# Nanobody design against a bacterial FAD-binding FR-type domain-containing protein

The target was a bacterial FAD-binding FR-type domain-containing protein, or possibly one domain of it: MDLKAIELIETITLHKENFTPKVFEKGTVLKVMMPTPTSLLVSDDEGFSFTIALDEEGKTWHPL

The starting nanobody, numbered sequentially along its chain, was: EVQLVESGGGLVQPGGSLRLSCAASGFTFTSNSPIGWVRRAPGKGEELVAYLDLRLGFTDYADSVKGRFTISADISKNTAYLQMNSLRVEDTAVYYCAKIQRYGDPDPGHWGQGTLVTVSS

Folding the sequences together gives this model.
């Protein structure tokens, strides 16, 4: 897979260990660290990483 | 208190081996918890070197370490591992382990504080 980045098309919220949720606003660009069979491992510029499902394409993210 | 604590780093000669451990406390590694090892070399950005998803039975590695590094986990010991063989000077870095969050899953991610690996003759 040659995909290097995605753009969020919806604002999403992820839980963080310090009680304050991590919010990524619509339009955020995330680096693709590694594809998996069902998801993308992505990260922001600060190193916060998470996986997002491939079947969310067109719903929460699109390729750049 | 939720913690990931890395250990097993140190000084090793080129061609040597080290086994890093990542012990979890305050939570349990499960088959639903993707696990990663990330390294940061001096003056360089982060690089994901190993990824394990037990639920999918999936592993993958950075091209720079394929064939030399192996990620594993022992759920009964609540510990993840990185076996590093055939070490090179360019593997010198602080190594962090991580429990990686899935979007849509309320179980948060966690990161360790890092362990230094120095490869030098």
């Amino acid at each position: 897979m040659d995909l290097k980045a995605i753009e969020l098309i919806e604002t999403i919220t992820l839980h963080k260990e310090n009680f304050t949720p991590k919010v990524f606003e619509k339009g955020t660009v995330l680096k693709v660290m590694m594809p998996t069979p069902t998801s993308l491992l992505v990260s922001d510029d600060e190193g916060f990483s998470f996986t997002i499902a491939l079947d969310e394409e067109g719903k929460t993210w699109h390729p750049l | 208190e939720v913690q990931l604590v890395e250990s097993g780093g140190g000084l090793v000669q080129p061609g040597g081996s080290l086994r890093l451990s990542c012990a979890a406390s305050g939570f349990t590694f499960t088959s639903n918890s993707p696990i990663g090892w990330v390294r940061r070399a001096p003056g360089k950005g982060e690089e994901l070197v190993a990824y394990l998803d037990l639920r999918l039975g999936f592993t993958d590695y950075a091209d720079s370490v394929k064939g030399r590094f192996t990620i594993s986990a022992d759920i009964s010991k609540n510990t993840a591992y990185l076996q590093m063989n055939s070490l090179r000077v360019e593997d010198t870095a602080v190594y962090y382990c991580a429990k990686i969050q899935r979007y849509g899953d309320p179980d948060p991610g966690h990161w360790g504080q890092g362990t230094l690996v120095t490869v030098s003759s």

All structures and binding effects described here were computed, and only experiments could confirm them.

1. The first mutant combined F58Y in CDR2 with P106S in CDR3. Phe58 lay against target Thr36 and Pro37, while Pro106 grazed target His15. The pair was predicted to weaken binding. The mutant could not be placed reliably on the target, and neither replacement could be blamed alone.

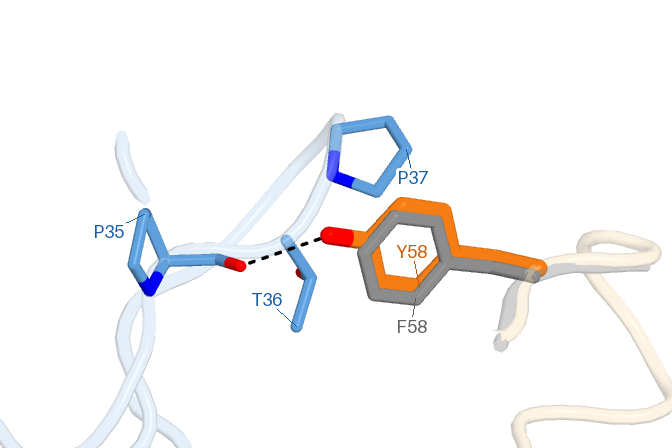
F58Y beside target Pro35, Thr36 and Pro37, with the old side chain gray, the new one orange and target residues blue. In every panel, a dashed line is a polar contact in that particular model; only those that persist from model to model count as bonds in the text.

2. F58S and H110N changed the same ring and a CDR3 histidine that hydrogen-bonded to target Glu17. Predicted affinity was lower than for the baseline, still the starting design. No dependable binding mode emerged; losing the ring, the histidine or both may have been responsible.

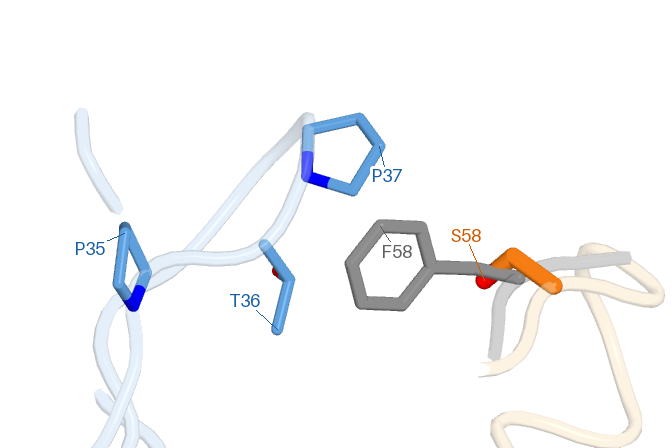
F58S, laid onto the baseline pose, near target Pro35, Thr36 and Pro37.

3. F58I alone put a branched aliphatic side chain in place of the ring touching target Thr36 and Pro37. It underperformed in silico. Its placement was uncertain, but aromatic faces stack well against proline, so hydrophobicity alone may not have been enough.

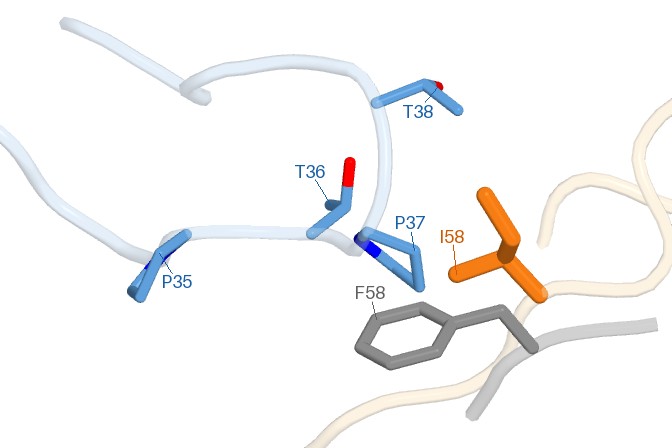
F58I with target Pro35 through Thr38.

4. Y103R replaced a CDR3 tyrosine that sat among target Ile12, Leu14, Phe50 and Ile52 and shared a backbone hydrogen bond with target Thr51. The replacement was predicted to be harmful. No convincing complex formed in the model, plausibly because a charged guanidinium group suited this hydrophobic patch poorly.

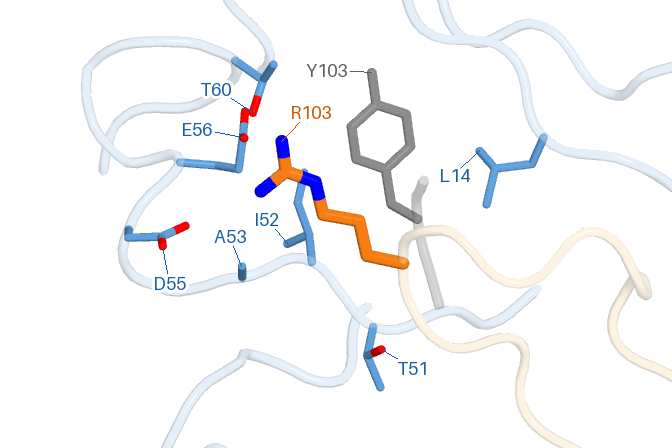
Y103R, laid onto the baseline pose, with target residues including Leu14, Thr51 and Ile52.

5. R102D reversed the charge of a CDR3 residue that only brushed target Thr51. Predicted affinity fell, and the binding geometry was unresolved. So slight a contact did not explain the loss, although the target's excess of acidic residues might have disfavored the reversal.

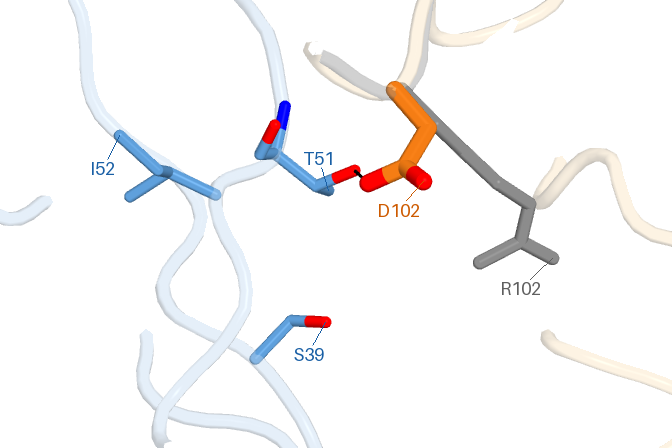
R102D near target Ser39, Thr51 and Ile52.

6. F58N exchanged the ring against target Thr36 and Pro37 for a small polar amide. The modelled interface deteriorated, leaving no trustworthy pose. Asparagine presumably lacked the broad nonpolar face that phenylalanine offered the proline.

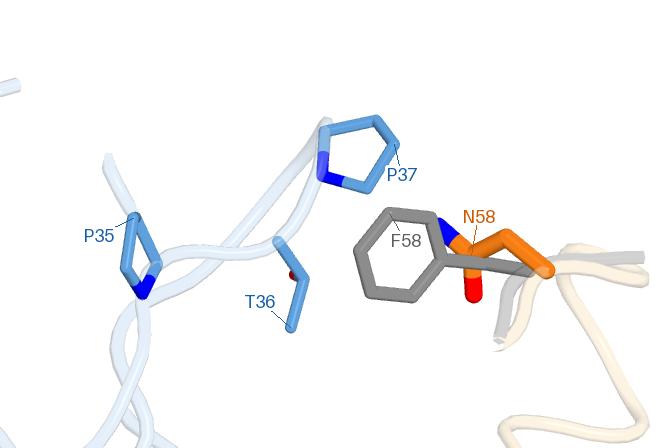
F58N, laid onto the baseline pose, beside target Pro35, Thr36 and Pro37.

7. L56M lengthened a CDR2 side chain that skimmed target Thr36, Pro37 and Thr38. It was predicted to be harmless but offered no advantage, and was not kept. The flexible methionine lay more fully against those residues, so extra packing at this spot apparently counted for little.

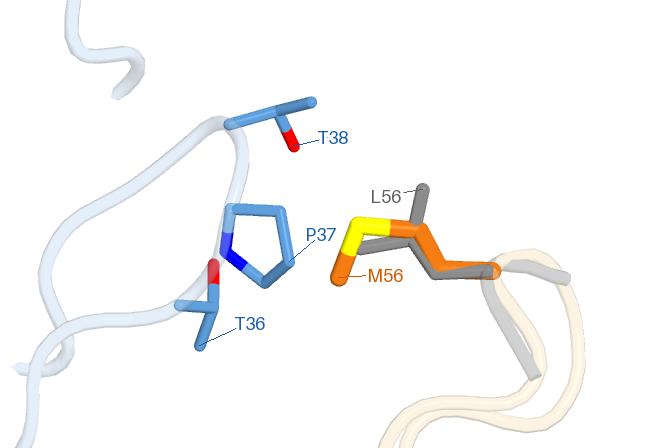
L56M with target Thr36, Pro37 and Thr38.

8. P34Q replaced a CDR1 proline that had no consistent contact with the target. Predicted affinity was much higher, and this mutant became the baseline. Gln34 rested against target Thr51 and hydrogen-bonded to it. Its long polar side chain probably reinforced a strand already held by the backbone of binder Gln101 and Tyr103, though removing proline may also have relaxed CDR1.

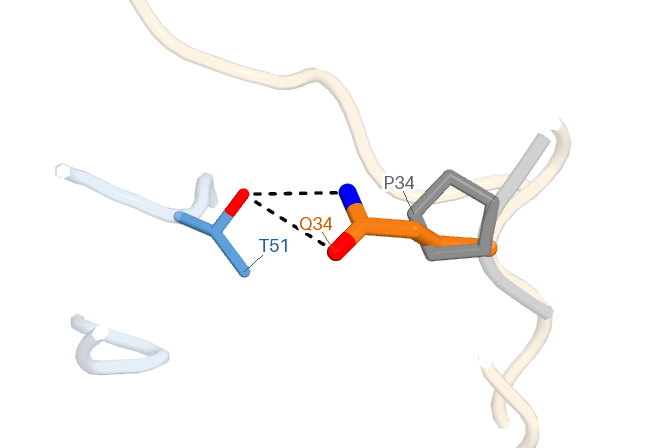
P34Q and target Thr51.

9. With Gln34 in place, F58Y added a hydroxyl to the ring contacting target Thr36 and Pro37. The mutant underperformed the new baseline in silico. Tyr58 kept those contacts, but binder Pro108 lost its packing against target His15. The hydroxyl may have shifted how the nanobody sat; the local contacts offered no explanation.

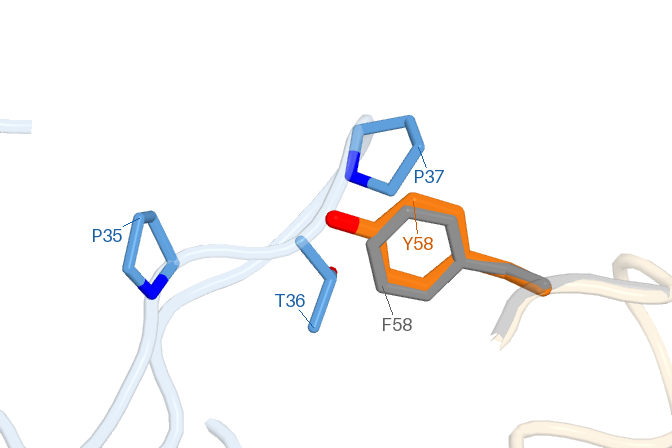
F58Y beside target Pro35, Thr36 and Pro37.

10. F58I, now on the Gln34 baseline, again removed the ring from target Thr36 and Pro37. It was predicted to weaken binding greatly, and the nanobody had no well-defined placement. With tyrosine and asparagine also disfavored, this surface seemed to prefer a plain phenyl ring.

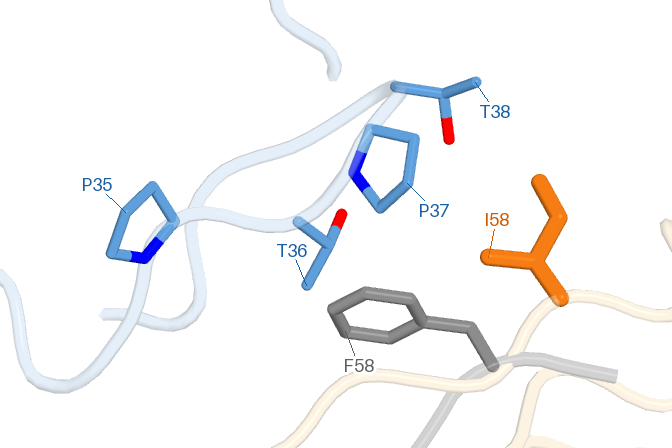
F58I with target Pro35 through Thr38.

11. R102Q substituted a neutral amide for the arginine at the edge of target Thr51. Predicted affinity dropped sharply. Gln102 touched that threonine just as lightly, so the contacts did not account for the result. Losing the positive charge may have been costly even without adding a negative one.

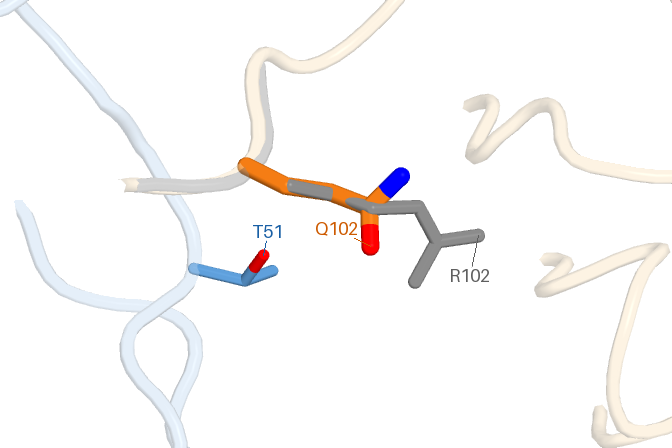
R102Q and target Thr51.

12. Q101Y altered a CDR3 glutamine that leaned on target Leu14, hydrogen-bonded to the backbone of target His15 and paired its own backbone with that of target Thr51. The modelled interface deteriorated markedly. Tyr101 kept the Leu14 and Thr51 contacts and reached target Phe50, but His15 lost both the hydrogen bond and its contact with binder Pro108. Added bulk apparently could not make up for the polar link.

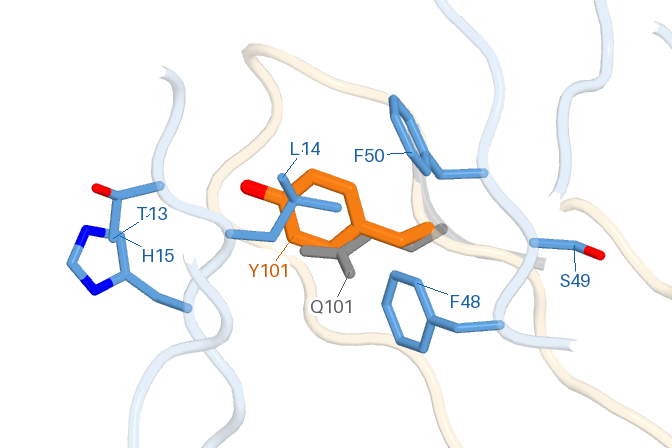
Q101Y with target residues including Leu14, His15 and Phe50.

13. I100A shortened a CDR3 side chain lying on target Leu41 and Phe50, while P106Y enlarged the residue grazing target His15. Together they were predicted to be very harmful, and no reliable pose was found. Lost hydrophobic packing was a plausible cause, but could not be separated from a change in loop shape.

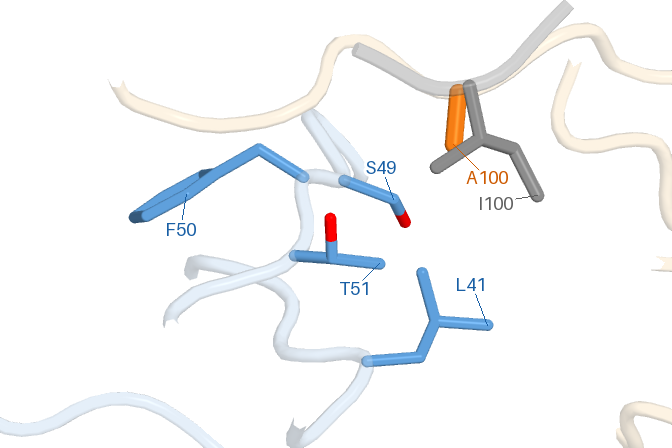
I100A near target Leu41, Ser49, Phe50 and Thr51.

14. T30S and G109D came together. Thr30 in CDR1 made no lasting target contact, and Gly109 in CDR3 only just reached target Glu17. The mutant outperformed the baseline in silico, and both replacements were carried forward. Ser30 stayed clear of the target, whereas Asp109 formed a salt bridge with target Lys16 and lay against target Phe48. Nearby contacts rearranged: binder Pro106 gained a backbone hydrogen bond with target Glu17, while binder Pro108 and His110 left target His15 and Glu17, respectively, and met target Phe19. The aspartate seemed the likelier contributor, though this mutant did not isolate it.

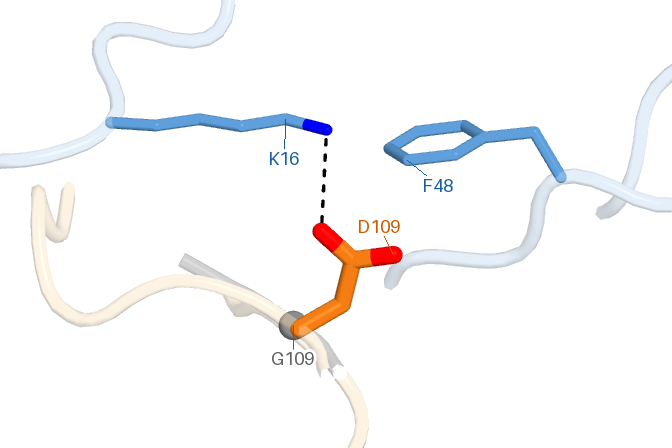
G109D with target Lys16 and Phe48.

15. D109S removed the charge from the residue now engaging target Lys16 and Phe48. Predicted affinity was far lower. Ser109 made no salt bridge and scarcely reached Phe48, and the loop's new contacts with target Glu17 and Phe19 disappeared. This single replacement suggested that the carboxylate anchored the surrounding stretch of CDR3.

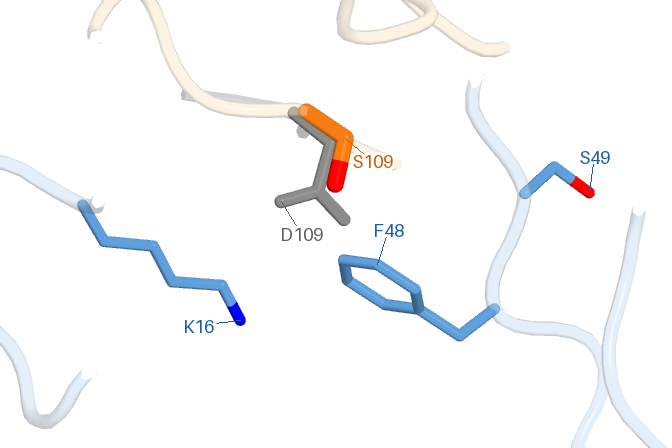
D109S near target Lys16, Phe48 and Ser49.

16. R102S put a small hydroxyl side chain where arginine lightly touched target Thr51. It was predicted to weaken binding severely. Ser102 actually gained a hydrogen bond to that threonine, although binder His110 lost contact with target Phe19. Aspartate, glutamine and serine all lacked arginine's positive charge and reach, pointing to an electrostatic or loop-supporting role.

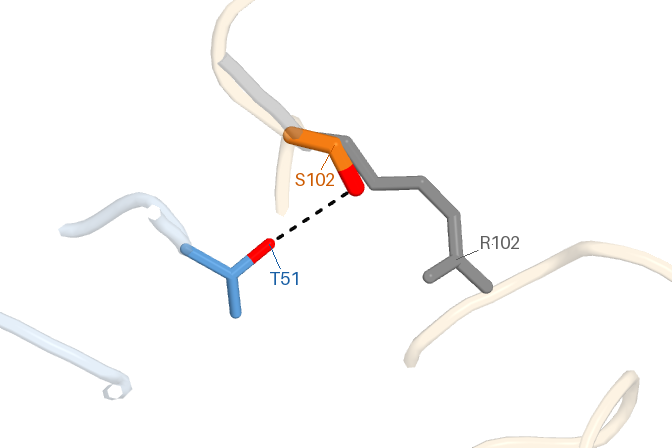
R102S and target Thr51.

17. P106D and D109G changed the proline whose backbone bonded to target Glu17 and the aspartate contacting target Lys16 and Phe48. The modelled interface deteriorated substantially. Asp106 lay against target His15 and Gly109 merely brushed Glu17; the salt bridge, the backbone bond and the packing against target Phe19 were gone. An acid elsewhere in the loop apparently could not stand in for Asp109, though losing the proline may also have mattered.

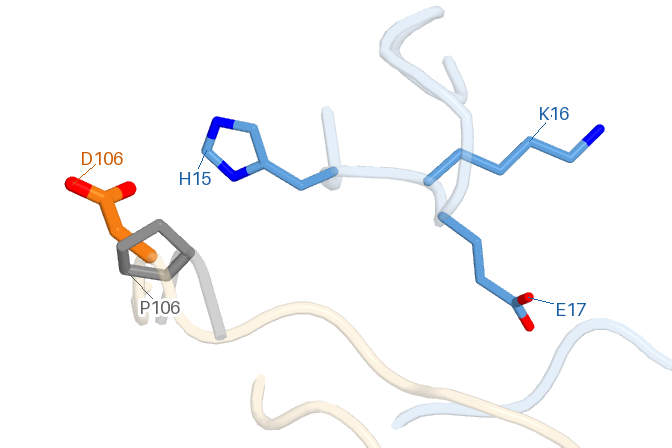
P106D near target His15, Lys16 and Glu17.

The best design overall was mutant 14, carrying T30S, P34Q and G109D: EVQLVESGGGLVQPGGSLRLSCAASGFTFSSNSQIGWVRRAPGKGEELVAYLDLRLGFTDYADSVKGRFTISADISKNTAYLQMNSLRVEDTAVYYCAKIQRYGDPDPDHWGQGTLVTVSS

It far outperformed the starting nanobody in silico, and its interface was predicted with moderate confidence.

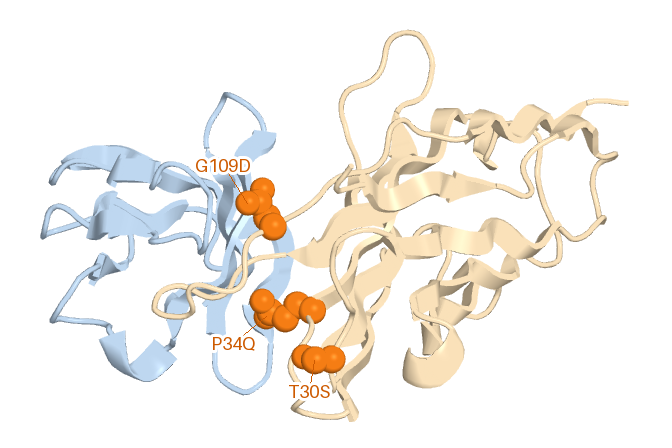
The final complex, with the target pale blue, the binder pale orange and side chains that differ from the start as orange spheres.

The predictions favored a binder that combined hydrophobic packing with a few well-placed polar anchors. Binder Ile100 and Tyr103 covered the nonpolar surface around target Phe50, and Phe58 presented a plain aromatic ring to target Thr36 and Pro37. Binder Leu48, Tyr51 and Asp60 lay around target Met34 but were never varied. The favored polar residues were glutamine at binder position 34 for target Thr51, glutamine at 101 for the backbone of target His15, and aspartate at 109 for target Lys16. Arginine was preferred at 102 despite its slight contact, while 56 accepted leucine or methionine. The predictions argued against replacing binder Phe58 or Arg102, putting arginine at 103 or tyrosine at 101, and removing the acid at 109. An added contact alone was no assurance of higher predicted affinity.